The starting design was a helical minibinder of 74 residues, modelled against a GatB/YqeY domain-containing protein from a Nitrospinota bacterium.

Target: MSLKARIEEDFKAAFKSQDKFAMGVLRMIKAEMKNREIEKGAGYVLGDAEVVAALSASIKKRRDSVELYTKGGRQELADAESREIELLARYLPAMMAEDELRARITSIVAGMGSPGAKQMGQVMKAVLADVGGKADGALVSRLVKEALSGGGPA

Starting binder: SELERVRARIRELIRAVRPLVRKLPDPADRQFFGSINEFGEVLAREAQGDIDAYRDLVDLLEFLRREVRARIAQ

Folding the sequences together gives this model.
Amino acid sequence: MSLKARIEEDFKAAFKSQDKFAMGVLRMIKAEMKNREIEKGAGYVLGDAEVVAALSASIKKRRDSVELYTKGGRQELADAESREIELLARYLPAMMAEDELRARITSIVAGMGSPGAKQMGQVMKAVLADVGGKADGALVSRLVKEALSGGGPA
Amino acid sequence: SELERVRARIRELIRAVRPLVRKLPDPADRQFFGSINEFGEVLAREAQGDIDAYRDLVDLLEFLRREVRARIAQ
């Protein structure tokens, strides 16, 4: 089942169950997907990669809003945006949880002895081989850097 | 200088990998490899002129390019 089809199926389910929150969020992303299809031309259907791009852009916009609302003391609005982000993120490819990723990185680092910051590339190569594309790359990069930091950079 | 050449090589590799990442069919792979390629800028800055750290980074970026190319070919 394509990612677009899954989103459309979930919208129908939200409509039947009167889940107004999910209906609203899914309606917004359906409109964005349609706009991108129109830009591509008549009859174009987004593939999974293009749907992920639409989801990611929507999530980024909402993260920017969370930051602004939090800084402005509007925490209720920030929390609402965060709930929308959580719903949209469920359609993104499955990502390894941070605690599982940290455990794998710790194990890899232990197996390499006591690598320092100068072996960052070697550690990253080992992590790439272990997790592939099943993890958030930015999270991997941060956790590897933390694992190799013994007291800060020289 | 050797340092300037290696830093230039790092920037060249990061730029070369970007379009390859965009060709990856799997969105998870695009996010993963793209994020690590962009992290190369951070690693280059933090190396602070250490030639061994820069050479380690070149090895990582060349490995990344090979992995991305292999996945495009699948």

The binder presented its second and third helices to the target. Its F32, I36, F39, L43, L60 and F63 covered a largely helical surface running from target M120 to K145. Around them, binder Q31 and D56 made hydrogen bonds, while E46 and D50 formed salt bridges with target K145 and K118, respectively.

All structures and outcomes here come from computed predictions of the interface, not from measurements. Each mutant was made from, and compared with, the best design so far, the incumbent.

## Mutant 1: L43→Q

Binder L43, on helix 2, lay against target M120. With glutamine there, predicted binding was essentially unchanged, and the incumbent stayed. Q43 still touched M120, as binder F39 now did too, suggesting that this contact did not require leucine.

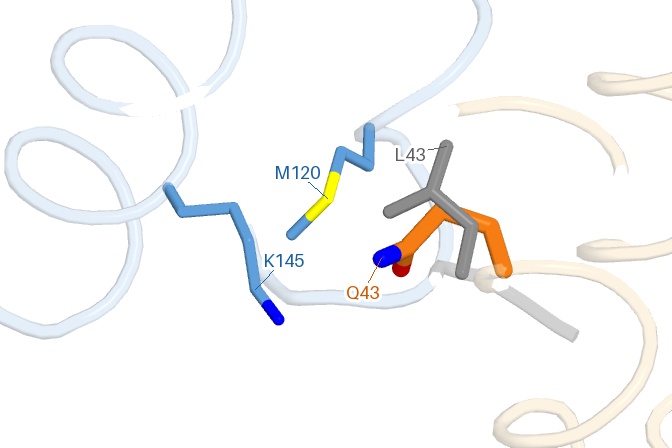
L43→Q beside target M120 and K145, with the old side chain gray, the new one orange and target residues blue. Dashes in these pictures mark polar contacts in a single prediction; the text follows the consensus of the predictions, so the two can differ.

## Mutant 2: D56→V

Binder D56, on helix 3, touched target Q119 and G121 and hydrogen-bonded to the backbone of M120 and G121. The substitution was predicted to be harmful and was dropped. The mutant could not be placed reliably; valine, short and β-branched, may have suited this helical position poorly.

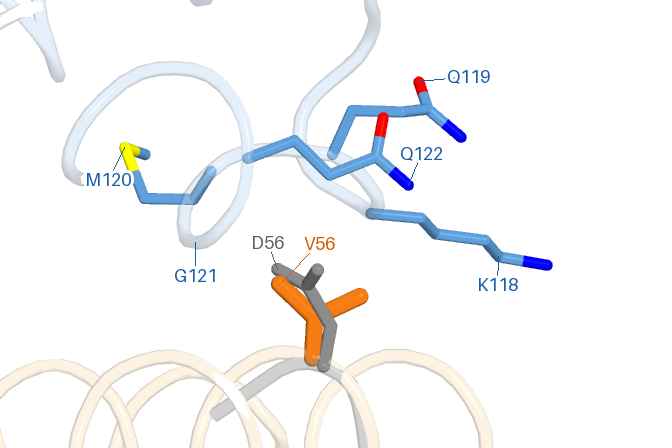
D56→V laid onto the earlier pose, beside target K118 to Q122.

## Mutant 3: E67→Q

Binder E67, on helix 3, had no stable contact with the target. The modelled interface improved, making this the new incumbent.

Q67 made no stable contact either, but binder L64 reached target L128, R71 hydrogen-bonded to the G132 backbone, and R66 approached the like-charged K125. Binder F32 lost G132, D50 lost its packing against K118, and D56 its hydrogen bond to G121. Removing the charge may have let helix 3 settle differently.

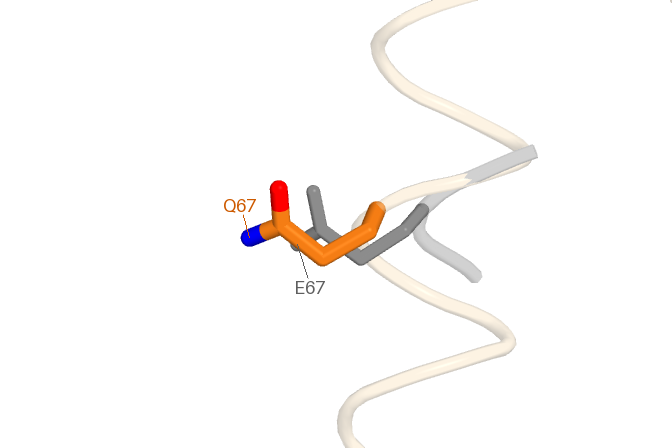
E67→Q, with no target residue close enough to be drawn.

## Mutant 4: L43→A and I72→A

Binder L43 touched target M120, while I72, near the end of helix 3, had no lasting target contact. Together the substitutions were predicted to be beneficial, and both were carried forward.

Neither alanine engaged the target steadily. Binder D59 gained a salt bridge with target K125 and F32 regained G132, while Q31 and S35 lost packing against D136 and A138, respectively. The effect was probably indirect and cannot be assigned to either substitution.

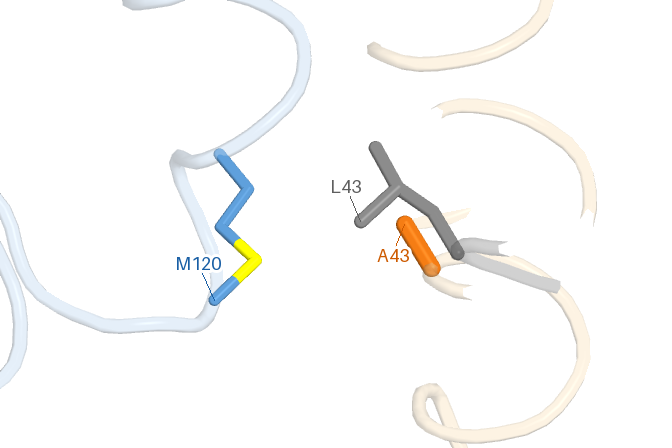
L43→A beside target M120.

## Mutant 5: F63→M and R71→E

On helix 3, binder F63 rested against target K125, L128 and A129, and R71 hydrogen-bonded to the G132 backbone. By the model, this mutant was far less likely to bind, and it was discarded. No dependable arrangement emerged. Losing a flat ring, losing a hydrogen-bond donor, or both could have been responsible.

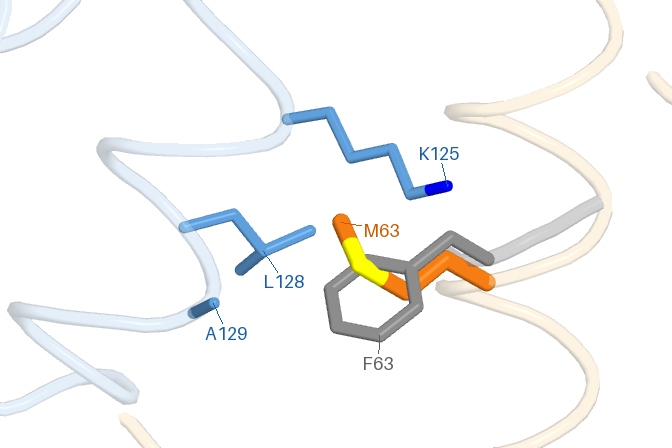
F63→M laid onto the earlier pose, beside target K125, L128 and A129.

## Mutant 6: F39→D

Binder F39, on helix 2, spanned target M120, M124, S141, V144 and K145. Aspartate was predicted to be severely deleterious, leaving the incumbent in place. The binder's position became uncertain, plausibly because a short, charged side chain could neither fill this largely nonpolar site nor tolerate burial there.

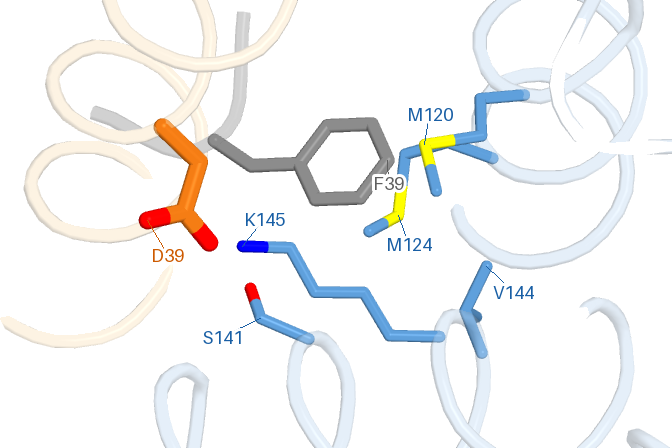
F39→D laid onto the earlier pose, beside target M120, M124, S141, V144 and K145.

## Mutant 7: F39→M

The same ring, between the target's methionines and V144, was next exchanged for a flexible hydrophobic chain. Predicted binding was greatly reduced, and the substitution was not kept. M39 retained target M124 and S141 but lost M120, V144 and K145, and binder F32 lost G132. Hydrophobicity alone seemed insufficient without the ring's breadth.

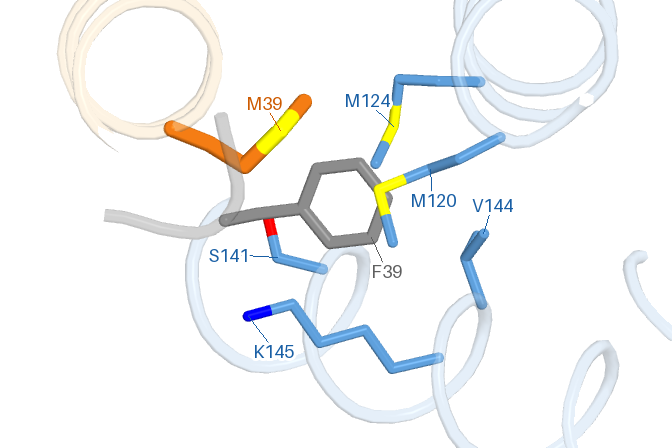
F39→M beside target M120, M124, S141, V144 and K145.

## Mutant 8: F63→R

Binder F63, lying over target K125, L128 and A129, was now changed alone. The modelled interface deteriorated sharply, so phenylalanine stayed. The model found no convincing placement. Arginine probably covered the nonpolar surface poorly, while also bringing positive charge close to K125.

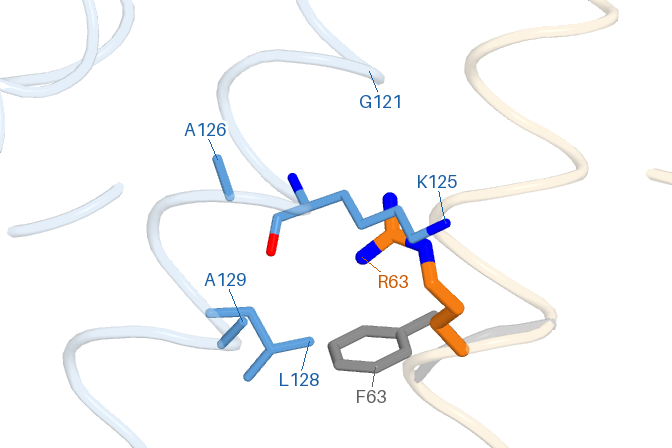
F63→R laid onto the earlier pose, beside target G121, K125, A126, L128 and A129.

## Mutant 9: F32→V

Binder F32, on helix 2, nestled among target L128, V131, G132, G133, A135 and G137. Valine was predicted to be very harmful and was rejected. The complex was left ill-defined. Glycines and alanine expose backbone that a flat ring can lie against, and valine presumably could not cover it.

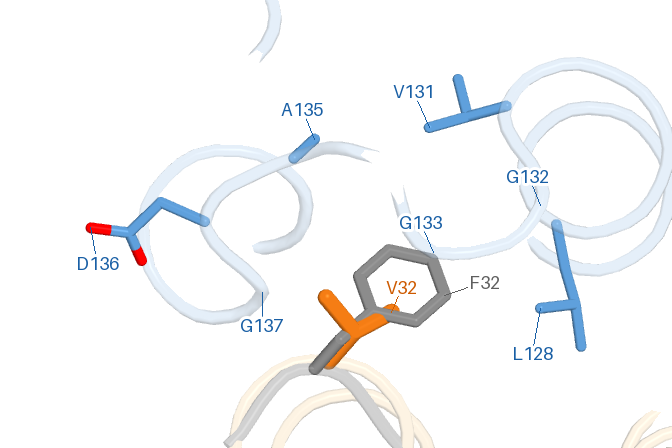
F32→V laid onto the earlier pose, beside target L128, V131 to G133 and A135 to G137.

## Mutant 10: Q31→N and R71→E

Binder Q31, on helix 2, hydrogen-bonded to target D136 and the G137 backbone, while R71 bonded to the G132 backbone. Predicted binding fell steeply, and neither substitution was retained.

The shorter N31 kept the bond to G137 but lost D136, and E71, unable to donate to a backbone carbonyl, had no stable contact. Either loss might have mattered, since neither substitution was tested alone.

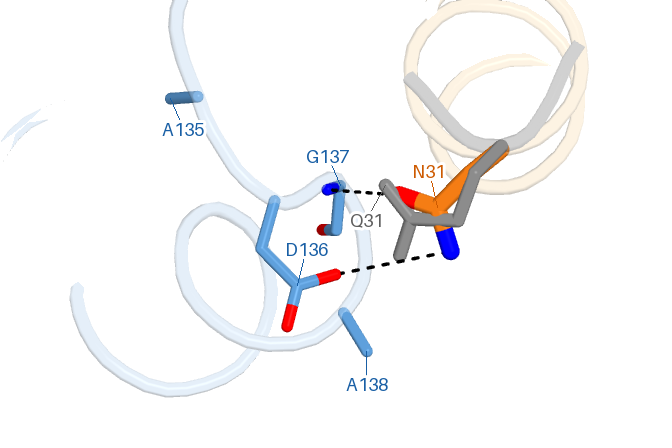
Q31→N with the old binder laid onto the new pose, beside target A135 to A138.

## Mutant 11: D26→F and F32→V

Binder D26, in the loop before helix 2, touched target V52, and F32 occupied the glycine-rich site beside L128. The pair was predicted to be strongly deleterious and was set aside. No reliable complex was obtained. F32→V had done this alone, so F26 offered no evident rescue, and its own effect remained unknown.

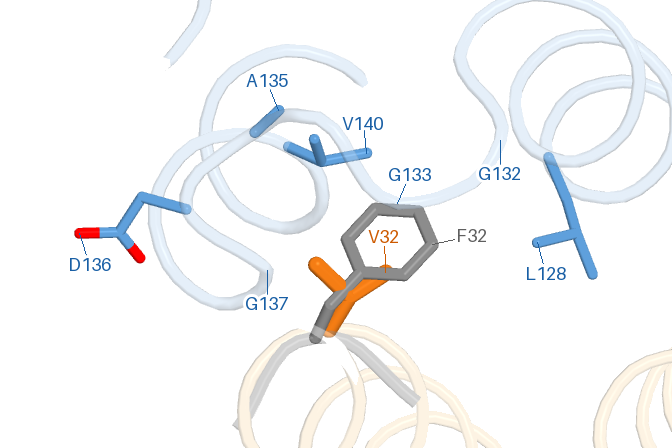
F32→V laid onto the earlier pose, beside target L128, G132, G133, A135 to G137 and V140.

## Mutant 12: L64→Y

Binder L64, on helix 3, met target L128. Tyrosine made the design much less likely to bind, by the model, and the incumbent stood. The docking became uncertain. With binder F32 and F63 also gathered around L128, there may have been no room for another ring.

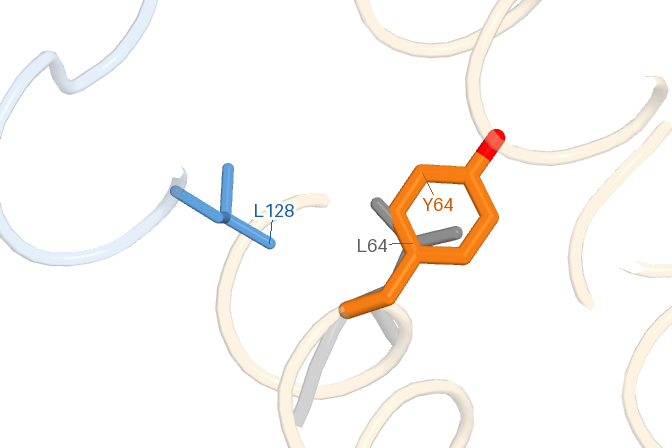
L64→Y laid onto the earlier pose, beside target L128.

## Mutant 13: D50→R

Binder D50, in the loop between helices 2 and 3, formed a salt bridge with target K118. Reversing the charge was predicted to be highly harmful, so aspartate remained. R50 still touched K118, probably trading attraction for repulsion. Farther away, binder F33 lost target L128 and L60 lost G121.

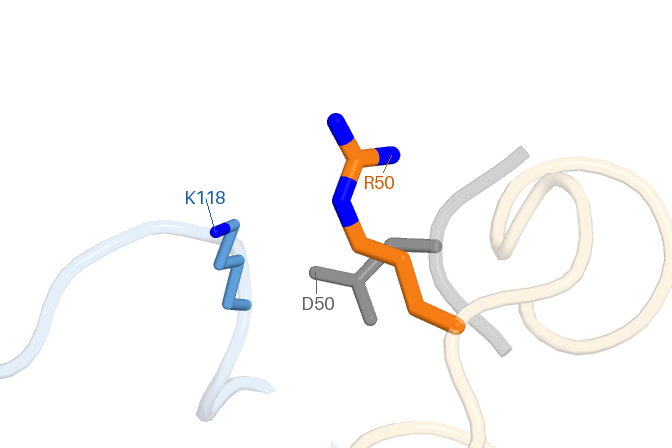
D50→R beside target K118.

## Mutant 14: D56→L

In the incumbent, binder D56 touched target G121 and Q122, without its original backbone hydrogen bonds. Leucine improved predicted binding, and this mutant became the incumbent.

L56 lay against target Q119 and Q122, and binder A53 gained contact with K118. Leucine favors helices and reaches farther than valine, which may have let it meet the glutamines' methylene groups. Valine had been tested in a different background, however, so the comparison was imperfect.

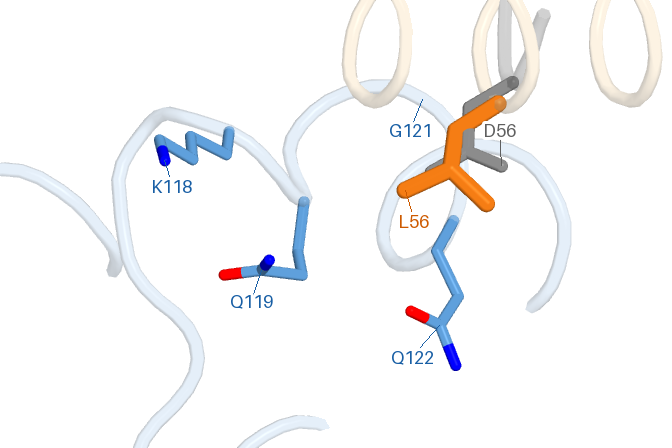
D56→L beside target K118, Q119, G121 and Q122.

## Mutant 15: F63→Y

This substitution added a hydroxyl to the binder ring facing target K125, L128 and A129. It was predicted to be about neutral, and the incumbent kept phenylalanine. Y63 preserved the same contacts, which, set against arginine, suggested that the ring was what mattered.

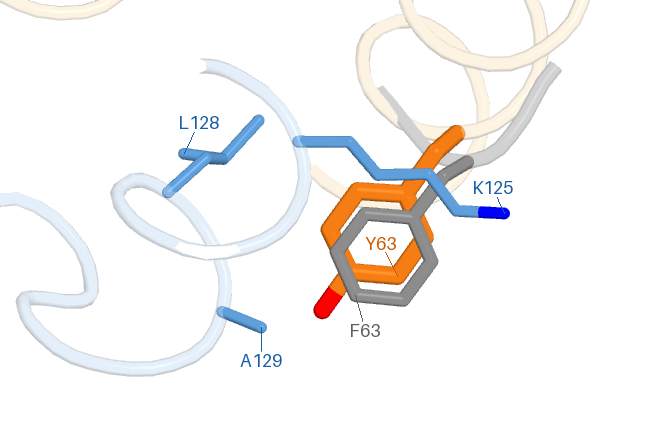
F63→Y beside target K125, L128 and A129.

## Mutant 16: F32→L

Binder F32 now contacted target L128, V131, G133 and G137. With leucine, the modelled interface deteriorated badly, and the substitution was dropped. As with valine, no trustworthy placement was found, so even a larger aliphatic chain apparently could not replace the flat ring.

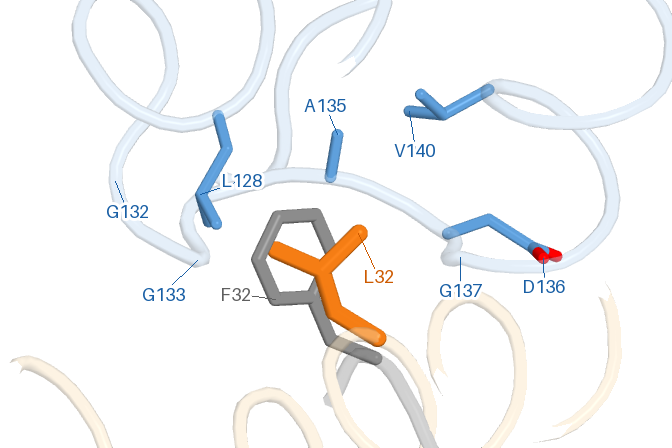
F32→L laid onto the earlier pose, beside target L128, G132, G133, A135 to G137 and V140.

## The final design and what the target wants

The best design was mutant 14, carrying L43→A, D56→L, E67→Q and I72→A. Its interface was confidently modelled, and its predicted binding was far better than the starting design's. Binder Q67 by then touched target L128.

Final binder: SELERVRARIRELIRAVRPLVRKLPDPADRQFFGSINEFGEVAAREAQGDIDAYRLLVDLLEFLRRQVRARAAQ

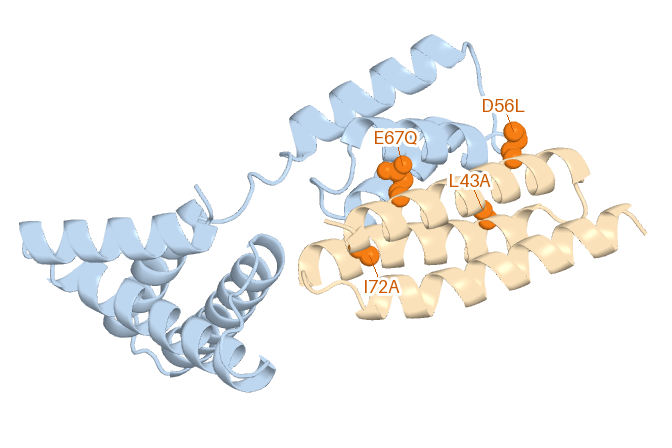
The final complex, with the target pale blue, the binder pale orange and side chains that differ from the start as orange spheres.

The predictions favored aromatic rings at binder positions 32, 39 and 63: phenylalanine at 32 against the glycine-rich site beside target L128, phenylalanine at 39 across M120, M124 and V144, and phenylalanine or tyrosine at 63 over K125, L128 and A129. Binder I36 and L60, never varied, covered target M124 between them.

Around this core, the model preferred leucine at binder 56 and 64, aspartate at 50 opposite target K118, and glutamine over glutamate at 67. Position 43 tolerated a polar side chain, and a small one alongside A72. The hydrogen-bonding Q31 and R71 appeared worth keeping, although neither was changed alone.

The substitutions to avoid, on these predictions, were aliphatic residues at binder 32, methionine or aspartate at 39, arginine at 50 or 63, valine at 56 and tyrosine at 64.